Scientist: The starting design is an 84-residue minibinder against a C-type lectin domain-containing protein from Unidentata.

Target: MNQGNCYHVLETQESWNASQNRCLSLGATLAVFGDLEKLIGAMTVREPFNHWIGLHRSSEERWKWPDGTLFKNNFEVEGDGGCAYVKDRAVSSANCAVWKEGLCSLKGLMNHKLCRTT

Starting binder: MSEEKVRKIAERAYRRLRELGLLEGGPSLEEMEKIARLGLKYRLSQDREDEKKFVNRVTENYSQDMADKIFELVREALIEVLKE

Backbone model:
Amino acid sequence: MNQGNCYHVLETQESWNASQNRCLSLGATLAVFGDLEKLIGAMTVREPFNHWIGLHRSSEERWKWPDGTLFKNNFEVEGDGGCAYVKDRAVSSANCAVWKEGLCSLKGLMNHKLCRTT
Amino acid sequence: MSEEKVRKIAERAYRRLRELGLLEGGPSLEEMEKIARLGLKYRLSQDREDEKKFVNRVTENYSQDMADKIFELVREALIEVLKE
């Protein structure tokens, strides 16, 4: 379990926006993280590992996290899409309207199994 | 690939597009079948190449607003047909 962050995999394949809204309804957002290797290490992943994360952008804009914070380019995001996802051990991008299982992150919920979802 | 399911998915998505009054600038039923076939393959495989084929088929042929509607309607139809 990452310090200060817990992760929960949504079980439905939805657009980026729908996934973000579902994370928000659980008191979370689509995943925000600084270290991809720690994220992968903290997750028990099903095959294939293929999940929306919180990075998104408008055309030609810089990547932003759900709270509007600019992405620091501390890892590479492949592809030309407007919404980012983690596949296997890399971050790629896709059209925001296609369907993937979302990965939610919850700050400060260290006292439950995977991460308490409310 | 079940062609019966592809046809059902396409017919439902096309019917919904028609009900919304969005046929102008949208896919014919025949085109919706091609889109549904790619969408079903992508849904089942979750493979990057299948995703690209599905996405490109739609985004290269339709406006962004229409493409977004197509993705939504095909997803909804897929869920319904796969539950049957």
């Amino acid at each position: 379990m990452n310090q200060g962050n817990c992760y929960h995999v949504l079980e439905t394949q939805e657009s980026w926006n729908a996934s973000q809204n579902r994370c928000l309804s659980l008191g979370a957002t689509l995943a925000v993280f600084g270290d991809l290797e720690k994220l992968i290490g903290a997750m028990t992943v099903r095959e294939p590992f293929n999940h929306w994360i919180g990075l998104h952008r408008s055309s030609e804009e810089r990547w932003k996290w759900p709270d509007g914070t600019l992405f620091k380019n501390n890892f590479e995001v492949e592809g030309d899409g407007g919404c980012a996802y983690v596949k296997d051990r890399a971050v790629s991008s896709a059209n925001c309207a296609v369907w993937k299982e979302g990965l939610c992150s919850l700050k400060g919920l260290m006292n439950h199994k995977l991460c308490r979802t409310t | 690939m079940s062609e019966e399911k592809v046809r059902k998915i396409a017919e439902r998505a096309y019917r919904r597009l028609r009900e919304l009054g969005l046929l102008e600038g949208g896919p014919s039923l025949e085109e919706m079948e091609k889109i549904a076939r790619l969408g079903l393959k992508y849904r089942l495989s979750q493979d990057r190449e299948d995703e690209k084929k599905f996405v490109n088929r739609v985004t290269e042929n339709y406006s962004q607003d229409m493409a977004d509607k197509i993705f939504e309607l095909v997803r909804e139809a897929l869920i319904e047909v796969l539950k049957e």

How does it sit?

Colleague: Nothing here is measured; structures and binding effects are all computed predictions. Binder Y42, F54, V74, R75 and L78 gather around target W99, and binder F71 rests against target A97. Binder R75, E51 and R48 form salt bridges with target E14, K100 and E78, respectively, while binder Q46 hydrogen-bonds to target N50.

Scientist: Does E51Q/V74T hurt the binder's binding?

Colleague: Yes, predicted binding suffers, so the starting design stays. E51Q removes the charge paired with target K100, and V74T puts a hydroxyl where valine touched target W99. Either could matter, but the variant has no reliable pose.

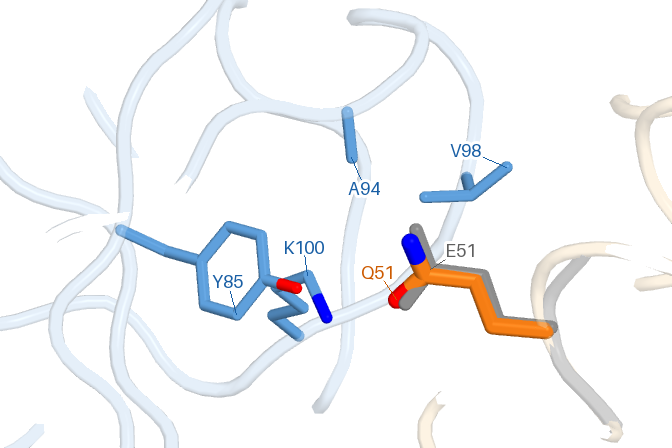
E51Q laid onto the earlier pose, with the old side chain gray, the new one orange, and target Y85, A94, V98 and K100 blue. These views use one predicted model apiece and draw its polar contacts as dashes; some don't hold up in repeat predictions, and the text doesn't count them.

Scientist: Could E51V/F54Y/D68V cost the binder some grip?

Colleague: Yes, the predicted grip loosens. Valine cannot pair with target K100, tyrosine adds polarity near target W99, and binder D68 only grazed target A97. The new placement is uncertain, and no substitution can be singled out.

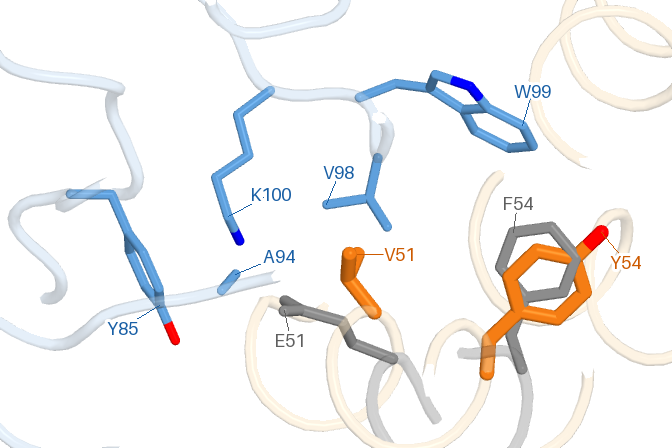
E51V/F54Y laid onto the earlier pose, near target V98, W99 and K100.

Scientist: Is R43Y/R48D a gain, a loss or neutral?

Colleague: A predicted gain, and it becomes the current lead. Binder Y43 lies against target Q13 and W99, which arginine only brushed. Binder D48 trades arginine's links to target E78 and S92 for a salt bridge with target K87. Either may help, although binder L78 loses contact with target W99.

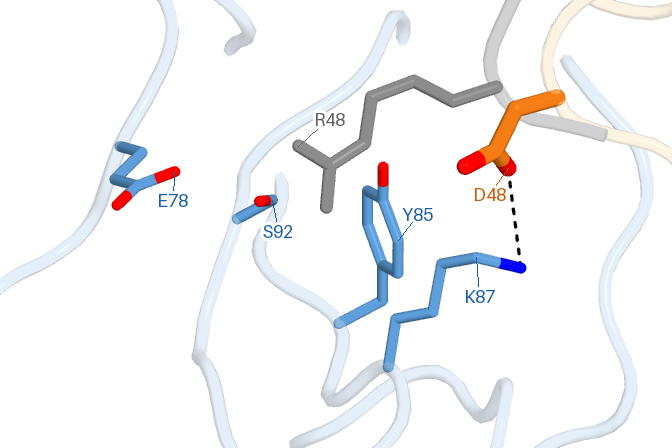
R48D with target E78, Y85, K87 and S92.

Scientist: Does Q46R hurt binding?

Colleague: No, it is predicted to help, and it is carried forward. In the current lead, glutamine hydrogen-bonds to target Q13. Arginine keeps that bond, leans against Q13, bonds through its backbone to target N50 and pairs with target E101. Its length and charge probably suit that acidic neighbour. Binder Y43 and F71 also gain backbone hydrogen bonds, and L78 returns to target W99.

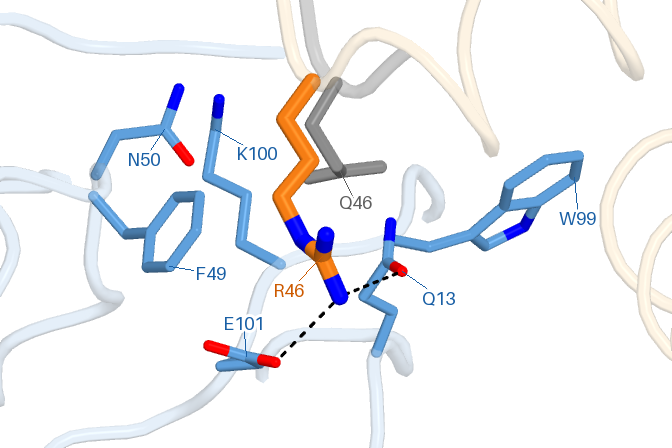
Q46R with target Q13, N50 and E101.

Scientist: Could R46G/R75Q loosen the grip?

Colleague: Yes, the modelled grip loosens sharply. Glycine cannot reach target E101, and glutamine lacks the charge that paired with target E14. Without a dependable pose, those explanations remain inferences.

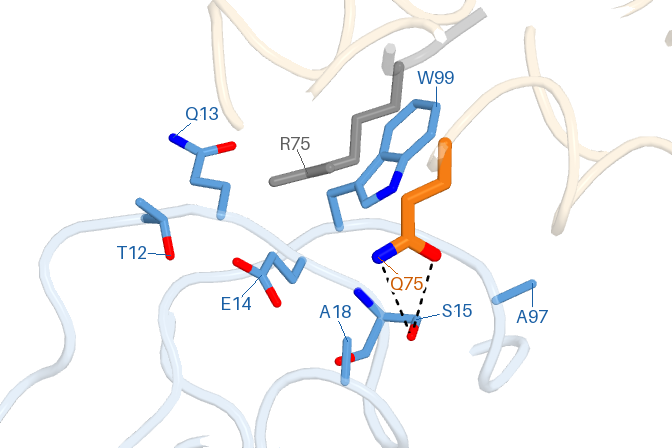
R75Q with target Q13, E14 and W99.

Scientist: How would you label R46Q/R57Y/Q64K: gain, loss or neutral?

Colleague: A large predicted loss. Binder Q46 keeps target Q13 but gives up N50 and E101, and binder D48 loses a hydrogen bond to target Y85. Binder positions 57 and 64 make no lasting contact either way, so R46Q is the likeliest cause, though it isn't isolated.

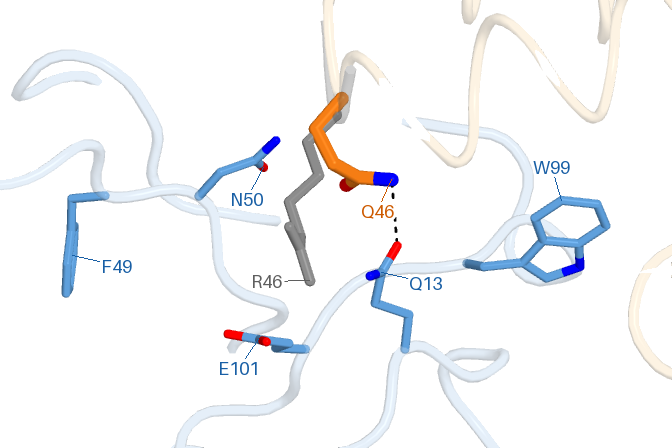
R46Q with target Q13, N50 and E101.

Scientist: Does Y43F/F54Y hurt binding?

Colleague: Yes, badly, in the prediction. Both original rings touch target W99; one loses a hydroxyl and the other gains one. The variant cannot be placed reliably, so contacts don't reveal which matters.

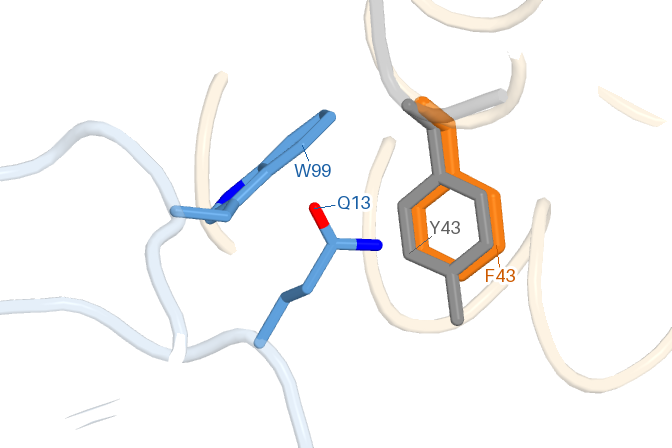
Y43F with target Q13 and W99.

Scientist: Could Y43W/F71Y/R75I cost some grip?

Colleague: Yes, the expected grip is far weaker. Larger rings may crowd the target's A97 to W99 stretch, and isoleucine cannot reproduce arginine's polar links to target Q13 and E14. No trustworthy pose confirms this.

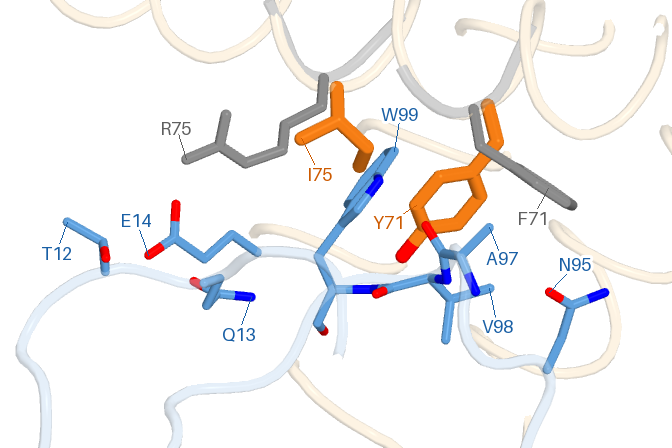
F71Y/R75I laid onto the earlier pose, near target Q13, E14, A97 and W99.

Scientist: Gain, loss or neutral for D68A/F71L?

Colleague: A large computed loss. Binder F71 sat against target A97 and V98, with its backbone bonded to W99; leucine merely skims A97 and W99. Alanine drops binder D68's faint contacts, and binder Y43 loses its backbone bond to target Q13. Leucine may fill the ring's space poorly.

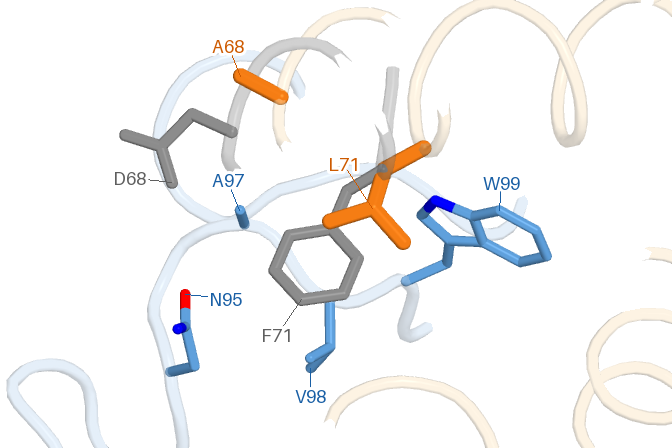
D68A/F71L with target N95, A97, V98 and W99.

Scientist: Does D48H/F71M/V74W hurt binding?

Colleague: Yes, predicted binding falls steeply, and the pose is unresolved. The variant removes an aspartate that engaged target N50, Y85 and K87, replaces the ring at target A97, and adds bulk beside target W99. Any could contribute.

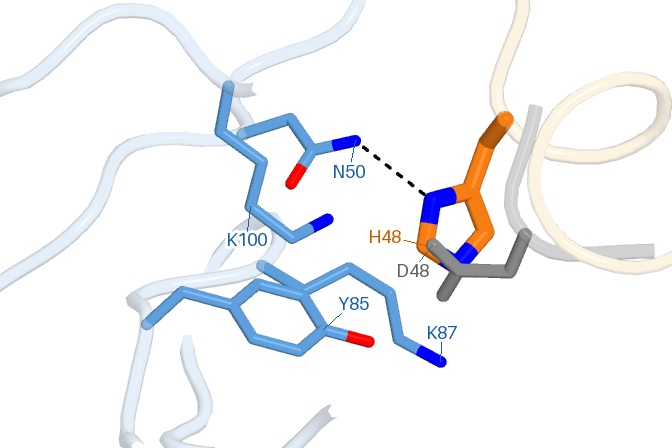
D48H with target N50, Y85, K87 and K100.

Scientist: Could L78I/I79M weaken the grip?

Colleague: No, the predicted grip tightens, making this the current lead. Binder I78 keeps leucine's contact with target W99, while M79 reaches target T12, which the shorter isoleucine did not. That reach may help, but the substitutions arrive together. The gain comes despite binder R75 losing its salt bridge to target E14.

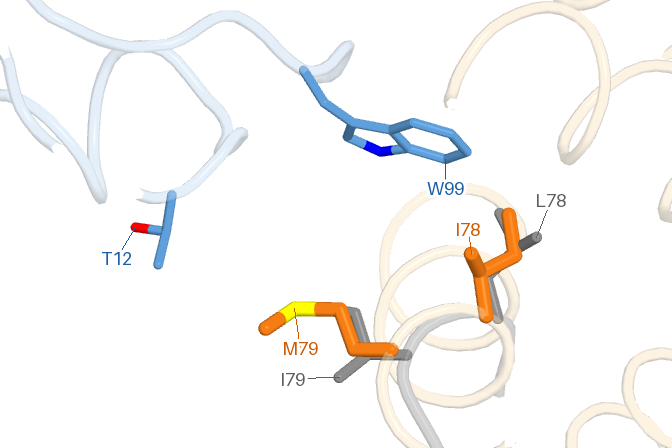
L78I/I79M with target T12 and W99.

Scientist: Is F71H a gain, a loss or neutral?

Colleague: A large predicted loss. Histidine still meets target A97, but the backbone bond to target W99 disappears, as does binder D48's bond to target Y85. Binder R75 regains its salt bridge without rescuing the variant. This spot seems to prefer phenylalanine's larger, nonpolar ring.

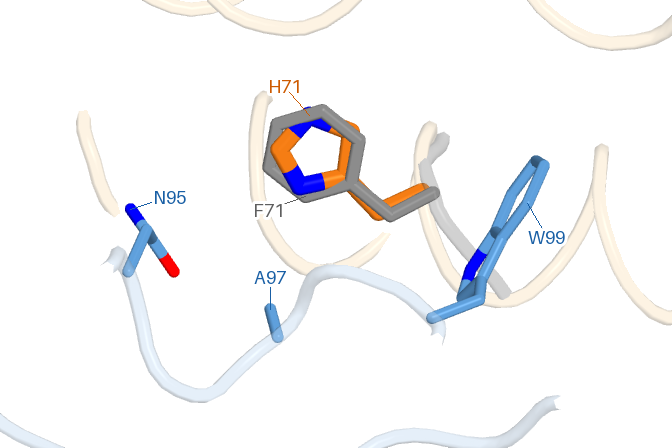
F71H with target N95, A97 and W99.

Scientist: Does F71M/I78F hurt binding?

Colleague: Yes, modelled binding is much worse. Binder M71 and F78 still touch target A97 and W99, respectively, but position 71 loses its backbone bond, and binder V55 leaves target V98. That fits a preference for F71, though added bulk at 78 could also matter.

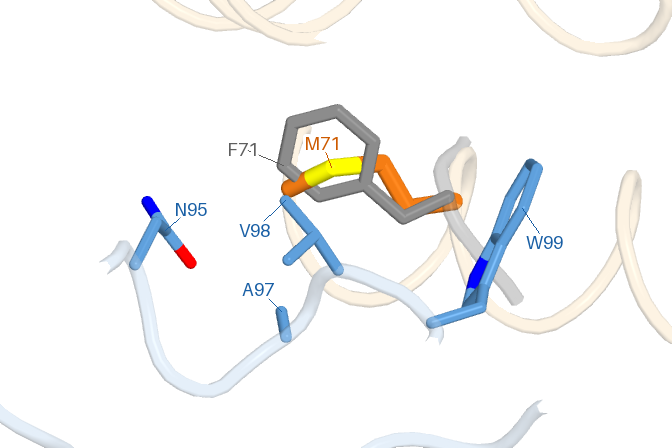
F71M with target N95, A97, V98 and W99.

Scientist: Could R57Y alone cost some grip?

Colleague: Yes, the predicted grip loosens. Neither residue steadily touches the target. Binder E51 loses contact with target V98, but the contacts don't explain why.

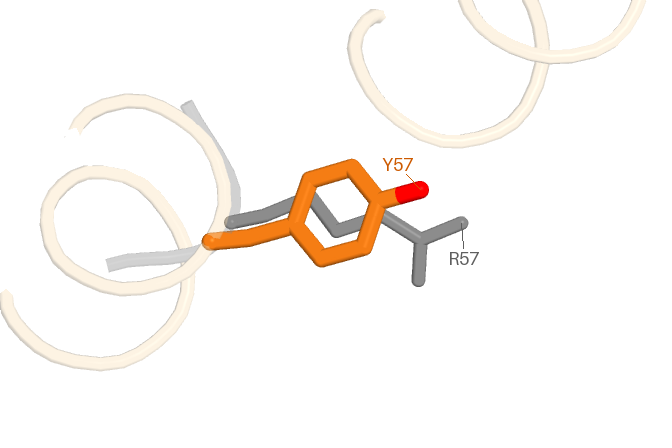
R57Y, with no target residue close enough to draw.

Scientist: Which label fits R75E: gain, loss or neutral?

Colleague: Loss, and a large one in the prediction. Glutamate still touches target W99 but loses the hydrogen bond to target Q13's backbone and the contact with E14. It cannot donate that bond, and target E14 probably repels it. New contacts elsewhere don't compensate.

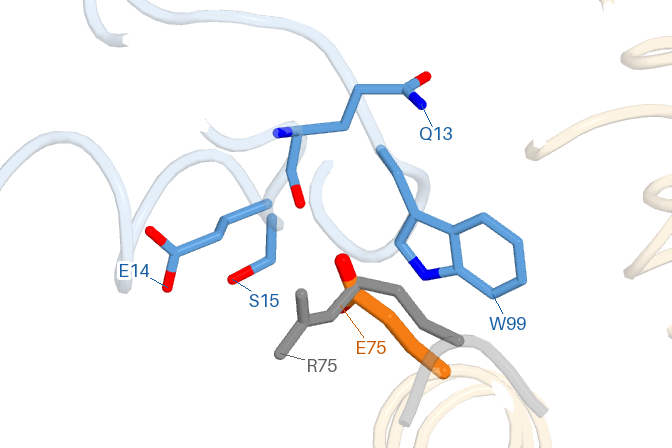
R75E with target Q13, E14, S15 and W99.

Scientist: Does K5I/E60N/R75V hurt binding?

Colleague: Yes, it is predicted to hurt greatly. Valine likewise keeps target W99 while losing Q13 and E14, and binder D48's bond to target Y85 goes. Binder positions 5 and 60 have no persistent target contact, which points tentatively to R75V.

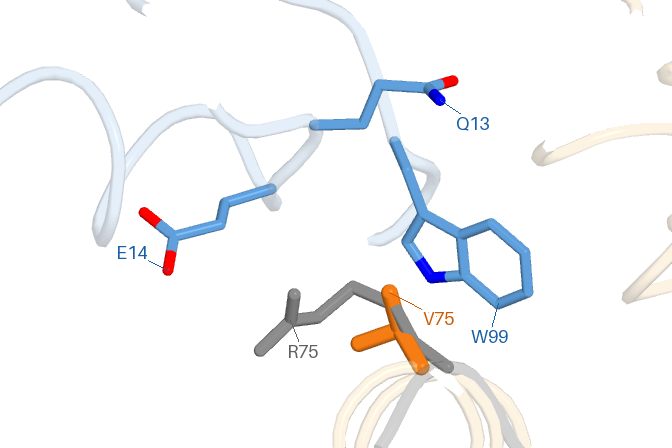
R75V with target Q13, E14 and W99.

Scientist: Could E51M/F54L/R75H cost the binder some grip?

Colleague: No, the computed grip tightens, and this becomes the current lead. Binder M51 gives up the salt bridge with target K100 and nestles against Y85, A94 and V98, while binder D48 switches its salt bridge from target K87 to K100. Binder L54 retains target W99. Binder H75 preserves the bond to target Q13's backbone and the contacts with E14 and W99. Methionine's broader nonpolar contact is a plausible contributor, but no variant isolates it.

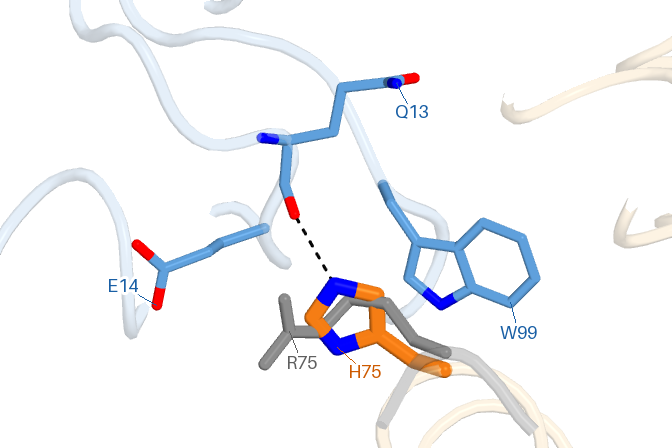
R75H with target Q13, E14 and W99.

Scientist: Which design is best overall?

Colleague: That one, carrying R43Y/Q46R/R48D/E51M/F54L/R75H/L78I/I79M. It is predicted to bind far better than the start, with a confidently modelled interface.

Final binder: MSEEKVRKIAERAYRRLRELGLLEGGPSLEEMEKIARLGLKYYLSRDDEDMKKLVNRVTENYSQDMADKIFELVHEAIMEVLKE

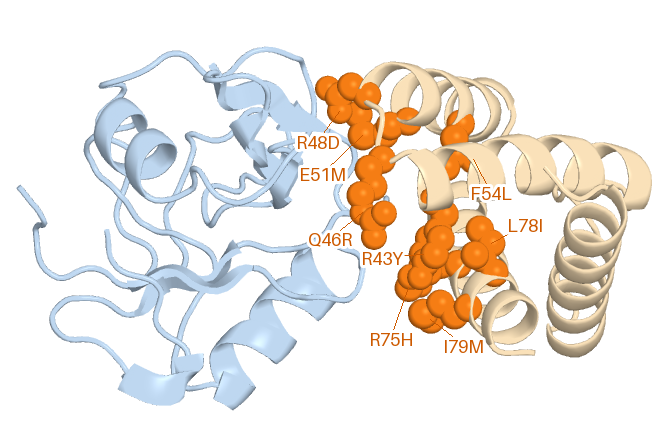
The whole final complex, with the target pale blue, the binder pale orange, and side chains that differ from the start as orange spheres.

Scientist: What does this target want from a binder?

Colleague: The predictions favor aromatic and nonpolar side chains around target W99, supplied by binder Y42, Y43, L54, V74 and I78, with phenylalanine at 71 against target A97. They favor arginine at binder 46 to reach target E101, even with the target's own R46 nearby. Binder 75 appears to need a hydrogen-bond donor that reaches target Q13's backbone, as arginine and histidine do, while a salt bridge there seems dispensable. Aspartate at 48 near the target's lysines and methionine at 51 against target Y85, A94 and V98 also fit, though both arrive with other substitutions.

The predictions argue against histidine at binder 71, glutamate at 75 and tyrosine at 57. Less directly, the combined variants warn against other replacements for F71, shortening R46, tyrosine at 54, and purely nonpolar side chains at 75.